The starting design is a nanobody that sits against the strands and a neighbouring helical stretch of a GNAT family N-acetyltransferase from Actinomycetes.

Target sequence: MDQFRLARPGPEHAGELLTVQRAAYVTEAQRYDAPHIPPLVETLDEVRADLAGDVPAVAAWLGPRLVGSVRGRVDGGRMEIARLTVAPDQQGRGLGRALLAAVHAAAPAPVERFWLVTGARSDDNRRLYAAAGYVDAGSVVDAAGVGLVRMERGREDSAEQDRPVRDGSARDVSARCGHGSAGGPAGG

Starting nanobody: EVQLVESGGGLVQPGGSLRLSCAASGVISMDSAMGWFRQAPGKGREFVATHSLRTSSGRTNYADSVKGRFTISRDNAGNSVYLQMNSLRAEDTAVYYCLFSAYGYVSNSDEADYWGQGTQVTVSS

Modelled complex:
């Protein structure tokens, strides 16, 4: 953990960021037999545009290598967390939780709540988000029958400092990127 | 869980304009797509336009038959999309259906997760 450097990425990082994103989201696509989920179909130009704009974003480096990222979408007092990415060979080392904490801190001042959508059967991701203070806030079913869960937390929830994950249990949580999984048609 | 409420249809003369609206309820993420298909009498549903919710500029797509005449847009929250229809022609007469895809990937007419009830557009001289 002391080797990861977190900072805001620029548009020059979009290519490597997208490459790692696609590698990280294969597991989610396989879980749902859904090869067209948004993190796998997002284009380089779209990533570059986000990083060039005001979108809250954090990336993580191990030396010169980009190994993680996360972005937010701000809407008034709320921010949706999306594209939480940890490179497959770096999962289970607490980076996902560190990225979440960093993007929460990067949120503009008016933001008071964070939320996300993740797959109902993405148990590792749901455990990661629960450990970061998120609670279930409802479900959505798409036409492909893939269940989605909305999870939410308050910005001033100081439970991050007191949560057991900070006591070392974060090392046991595989930080996979199931965040914002598409509920596209089953790839049957 | 997602309910779609359409409005704005009506009767208009050729060359006229209409603005369709569609409001979605329920969970709306940055990856949702919304748009319109239409169905003329005796024909199948035809793609018109889509707008994806993305963190940057959004992604729009139009059928060739409406490019330059129709514009899709959305409100800041992304819960509503609009179709501004200009330079209307008799062949634009159809029931216009709002569509929604919860995980924002629509590659053809069969992939929308939810459909609205439809609103009639009639272009008649």
């Amino acid at each position: 953990m002391d080797q990861f450097r977190l900072a805001r990425p620029g548009p020059e990082h979009a290519g490597e960021l997208l490459t790692v994103q696609r590698a990280a989201y294969v597991t989610e696509a396989q879980r749902y037999d859904a090869p067209h989920i948004p993190p796998l179909v997002e284009t380089l130009d779209e990533v570059r545009a986000d990083l060039a704009g005001d979108v809250p974003a954090v990336a993580a480096w191990l030396g010169p290598r980009l190994v993680g990222s996360v972005r937010g979408r701000v809407d008034g007092g709320r921010m949706e967390i999306a594209r939480l990415t940890v490179a497959p060979d770096q999962q289970g080392r607490g980076l996902g939780r560190a990225l979440l904490a960093a993007v929460h801190a990067a949120a503009p001042a008016p933001v008071e709540r964070f939320w996300l959508v993740t797959g109902a059967r993405s148990d590792d991701n749901r455990r990661l988000y629960a450990a970061a203070g998120y609670v279930d806030a409802g479900s959505v079913v798409d036409a492909a029958g893939v269940g989605l869960v909305r999870m939410e937390r308050g910005r001033e929830d100081s439970a991050e400092q007191d949560r057991p994950v900070r006591d070392g249990s974060a090392r046991d949580v595989s930080a996979r990127c199931g965040h914002g999984s598409a509920g596209g048609p089953a790839g049957g | 869980e997602v309910q779609l409420v359409e409005s704005g249809g009506g009767l208009v003369q050729p060359g006229g304009s209409l603005r369709l609206s569609c409001a979605a309820s329920g969970v709306i993420s940055m990856d949702s797509a919304m748009g319109w298909f239409r169905q003329a009498p005796g024909k199948g549903r035809e793609f018109v336009a889509t707008h994806s919710l993305r963190t940057s500029s959004g992604r729009t797509n139009y059928a060739d038959s409406v490019k330059g005449r129709f514009t899709i847009s959305r409100d800041n929250a992304g819960n509503s999309v609009y179709l501004q229809m200009n330079s209307l022609r008799a062949e634009d007469t159809a029931v216009y259906y709002c569509l929604f895809s919860a995980y924002g990937y629509v590659s053809n007419s069969d992939e929308a997760d939810y459909w609205g009830q439809g609103t009639q557009v009639t272009v008649s001289s």

Numbering runs sequentially along each chain, not by an antibody scheme. All structures and binding effects here are computed rather than measured, and may be mistaken.

In CDR1, V27 and S29 lie against target W115, M30 rests on target R73, E80 and A82, and D31 forms a salt bridge with target R83. In CDR2, T55 and S56 hydrogen-bond to target D50, and R59 pairs with target E46. CDR3 contributes Y103 and D113. This design is the first parent sequence, the best so far, on which new mutations are made.

Trial 1 makes Y103V and Y114H in CDR3. Y103 lies against target P38, V117 and L148, while Y114 has no lasting contact. The variant scores below the parent sequence and cannot be placed reliably on the target. Valine may be too short to reach this hydrophobic patch, though the histidine could also contribute.

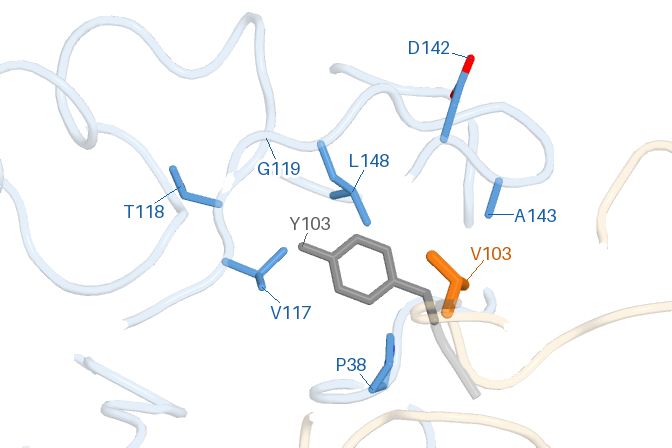
Y103V near target P38, V117 and L148, with the old side chain gray, the new one orange and target residues blue. Dashes in these pictures mark polar contacts in a single prediction; some don't hold up in repeat predictions, and the text doesn't count them.

Trial 2 combines R59N and D113T. R59 makes the salt bridge to target E46. D113 hydrogen-bonds to the backbone of target A143 but presses against the like-charged D142. Predicted affinity decreases, and the binding geometry becomes uncertain. Asparagine cannot keep the salt bridge, which may outweigh any relief from removing the acid.

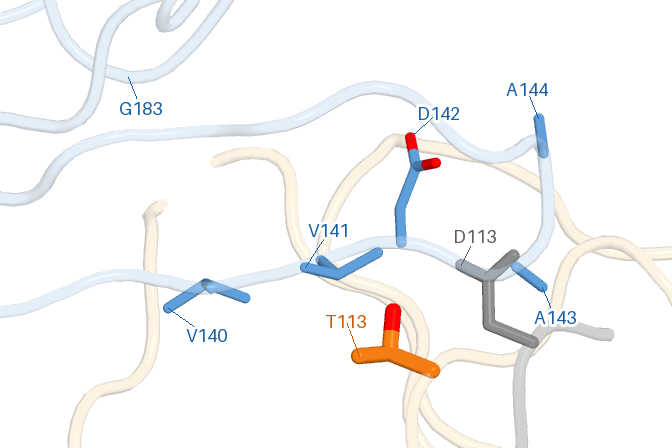
D113T beside target V141, D142, A143 and A144.

Trial 3 introduces A112E and D113E. A112 only grazes target A143, and D113 sits next to target D142. The pair is predicted to be deleterious. No dependable model of the complex emerges, but two glutamates beside a target aspartate plausibly add repulsion.

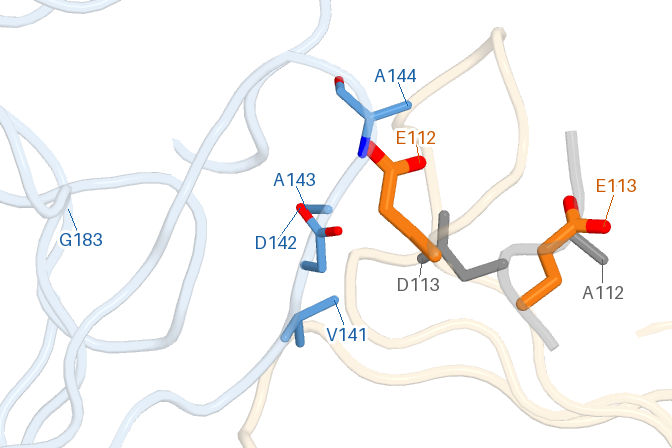
D113E and A112E near target D142, A143 and A144.

Trial 4 tests R54T in CDR2 with Y105D in CDR3. R54 lies close to another positive charge, target R83, and Y105 brushes target H36. The calculation strongly disfavors the variant and finds no settled placement for it. Removing an apparent repulsion is evidently not enough, and the contacts do not explain a loss this large.

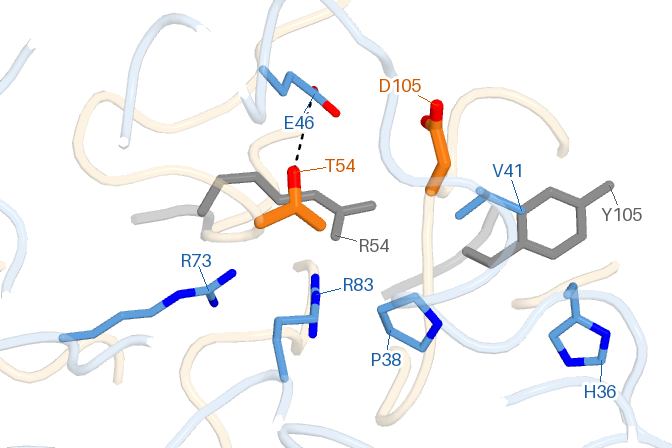
R54T and Y105D with target H36, P38, E46 and R83.

Trial 5 pairs D31P with Y103W. Both original residues touch target P38, D31 also bridges to target R83, and Y103 covers target V117 and L148. Predicted affinity decreases sharply, leaving the orientation unresolved. Proline gives up the salt bridge and constrains the CDR1 backbone, while tryptophan may be too bulky; either could be responsible.

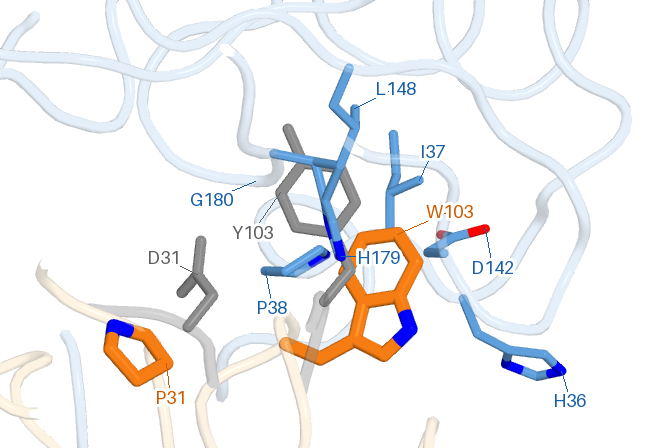
Y103W and D31P near target H36, P38, D142 and L148.

Trial 6 applies R54W and Y103H, replacing the arginine near target R83 and the tyrosine on target P38, V117 and L148. Together they are predicted to diminish binding. The modelled arrangement is unreliable, so one can only infer that histidine is too polar for the patch, or that tryptophan fits poorly among charged neighbours.

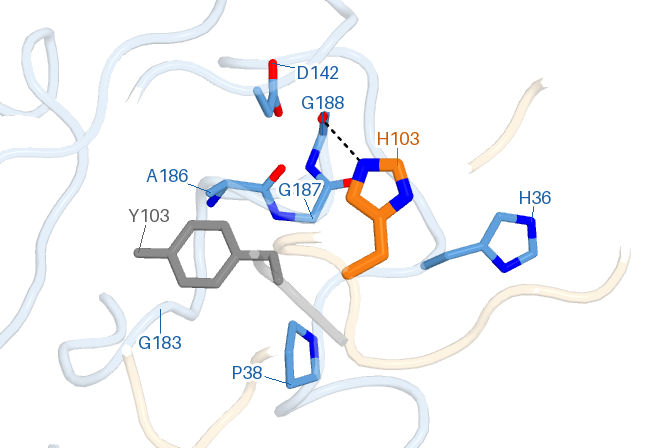
Y103H near target H36, P38 and D142.

Trial 7 makes S56N and D113S. S56 has a backbone hydrogen bond to target D50, and D113 contacts target D142 and A143. This variant scores above the parent sequence and replaces it.

The nanobody shifts on the target. N56 only skims target A49 and D50, S113 has no persistent contact, and S29 leaves target W115. However, R54 now forms salt bridges with target E42 and D50 and lies along E46. The gain probably comes from this new position of R54, perhaps helped by removing the acid beside target D142. Neither mutation can be credited alone.

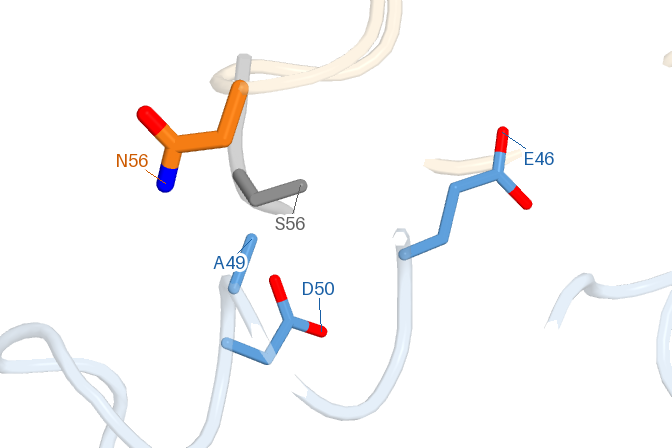
S56N beside target E46, A49 and D50.

Trial 8 reverts one position with N56S and adds Y105R. N56 lightly touches target A49 and D50, and Y105 now rests against target H36, A143 and A144. The combination is predicted to be strongly deleterious. The nanobody moves again, with S56 hydrogen-bonding to target D50 and R105 just reaching target V41 and T43. Losing the tyrosine's packing seems the likelier cause, since serine makes a reasonable contact.

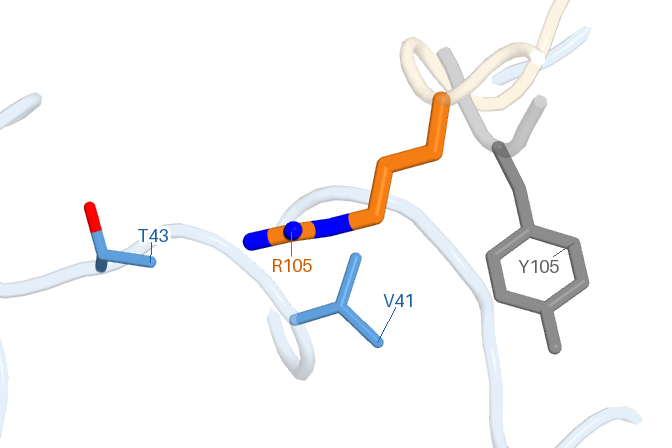
Y105R near target V41 and T43, with the old binder laid onto the new pose.

Trial 9 tries R54N and Y114V. R54 bridges target E42 and D50, though it is also near target R71 and R83; Y114 makes no regular contact. The variant is disfavored by the calculation. N54 hydrogen-bonds to target R73, and V114 stays off the interface. N56 gains a hydrogen bond to target D50 and S29 returns to target W115, but I28 loses its backbone bond to target R73. These exchanges probably cannot make up for the lost salt bridges.

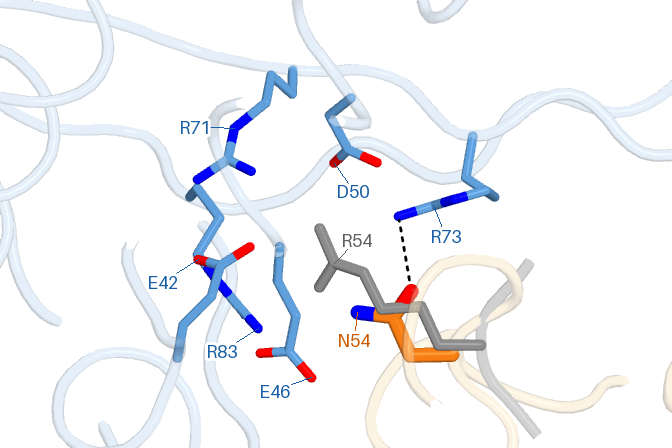
R54N among target E42, E46, D50, R73 and R83.

Trial 10 combines R54L with S101N. R54 engages target E42, E46 and D50, whereas S101 in CDR3 has no stable target partner. The result scores far below the parent sequence, with no trustworthy docking position. Leucine offers these acids no countercharge, a likely cost, although N101 might also disturb its loop.

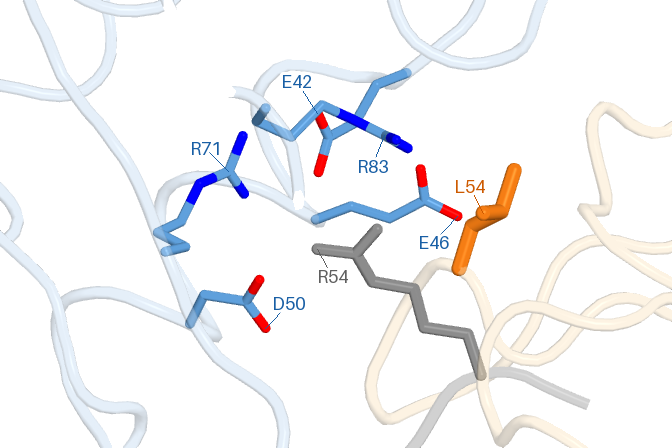
R54L near target E42, E46 and D50, with the variant laid onto the earlier design's pose.

Trial 11 introduces R59K and E111L. R59 both lies against target E46 and forms a salt bridge with it, and E111 makes glancing contact with target D142. Predicted affinity decreases. K59 hardly reaches target E46, and L111 only brushes target A143. Positive charge alone seems insufficient here, perhaps because the pairing needs arginine's reach and broad guanidinium group.

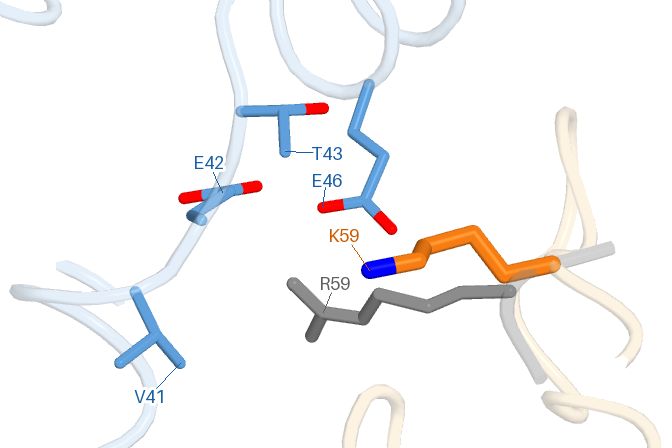
R59K near target E42, T43 and E46.

Trial 12 makes V27Y and Y103M. V27 rests on target W115, and Y103 on target P38, V117 and L148. The pair is predicted to boost binding, and both mutations enter the parent sequence.

Y27 spreads across target R78, W115, R150 and E152 and hydrogen-bonds to E152. M103 keeps target V117 and L148 but lets go of P38. Elsewhere, G26 gains a backbone hydrogen bond to target R78, M30 reaches target R83, and binder T55 meets target V55. Tyrosine plausibly suits this site because its ring can lie against tryptophan and arginine while its hydroxyl serves the glutamate. Flexible methionine preserves hydrophobic contact in CDR3.

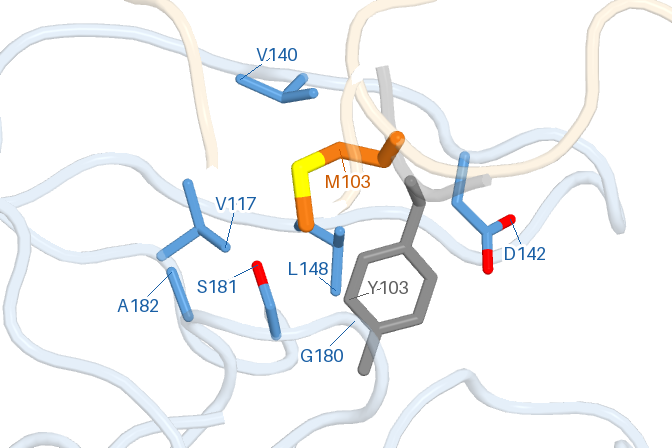
Y103M near target V117, V140, D142 and L148.

Trial 13 tests A102L with the reversion M103Y. A102 is at the edge of contact with target V140, and M103 lies on target V117 and L148. The change is predicted to be neutral, so the parent sequence stays. L102 settles against target V140, and Y103 touches target V117, D142, L148, G180 and S181. The extra contacts bring no net gain. This hints that Y27 supplied much of the trial 12 improvement, though L102 could be masking a cost of the tyrosine.

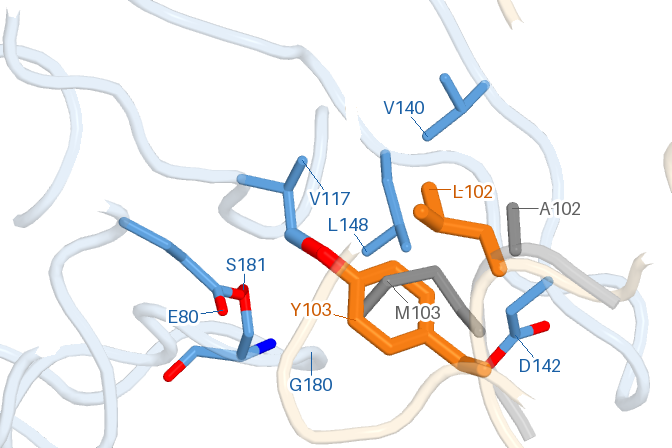
M103Y and A102L with target V117, V140, D142 and L148.

Trial 14 pairs I28Y with M103Y. I28 hydrogen-bonds through its backbone to target R73, and M103 covers target V117 and L148. The mutations are predicted to diminish binding greatly. Y28 keeps the backbone bond, and Y103 touches target P38, D142, L148, G187 and G188. But G26 loses its bond to target R78, Y27 no longer lies against target E152, and binder T55 leaves target V55. As M103Y is tolerated in trial 13, the likelier explanation is that Y28 unsettles CDR1.

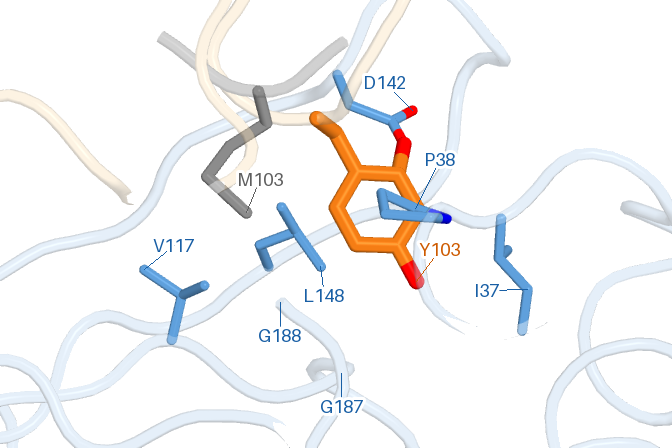
M103Y near target P38, V117, D142 and L148.

Trial 15 moves the tyrosine one place along CDR1 with Y27V and I28Y. Y27 contacts target R78, W115, R150 and E152, and I28 makes its backbone bond to target R73. The variant scores far below the parent sequence. V27 retains only target R78 and W115, and Y28 merely grazes W115. The backbone bonds from G26 to target R78 and from L53 to target R73 disappear, as does the contact of M30 with target R83. The ring apparently cannot do the same job from the neighbouring position.

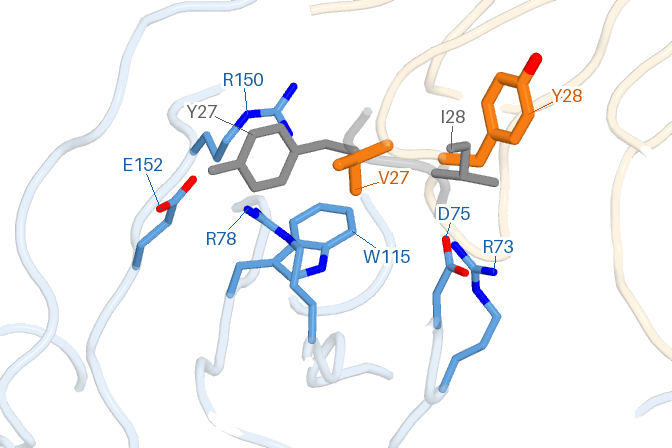
Y27V and I28Y with target R73, R78, W115, R150 and E152.

The best design overall is the trial 12 variant, carrying V27Y, S56N, Y103M and D113S. It scores far above the starting design, and its predicted interface is moderately confident.

Final nanobody: EVQLVESGGGLVQPGGSLRLSCAASGYISMDSAMGWFRQAPGKGREFVATHSLRTNSGRTNYADSVKGRFTISRDNAGNSVYLQMNSLRAEDTAVYYCLFSAMGYVSNSDEASYWGQGTQVTVSS

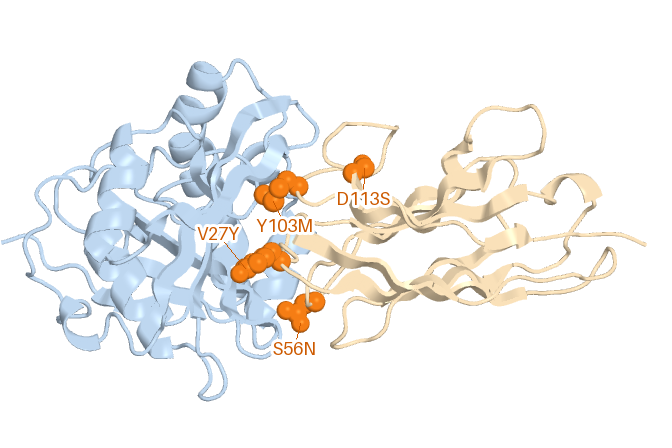
The whole final complex, with the target pale blue, the binder pale orange and side chains that differ from the start as orange spheres.

Every trial changes two residues, so preferences at single positions remain inferences. On the target's strands, the predictions favor a tyrosine at binder position 27, covering target R78, W115, R150 and E152. They favor keeping I28, in a loop whose backbone bonds to target R78, R73 and E80, along with M30 against target R73, A82 and R83, and the acidic D31 paired with target R83.

The target's acidic face appears to want arginines, with binder R54 for E42 and D50 and binder R59 for E46. Target V117 and L148 suit methionine at binder position 103, or tyrosine when L102 accompanies it. Binder Y105 seems worth keeping, and N56 with S113 is favored as a pair.

The predictions disfavor variants that replace either arginine, even with lysine at 59, or add acid near target D142. They also weigh against those carrying tyrosine at 28, proline at 31, a charge at 105, or valine, histidine or tryptophan at 103.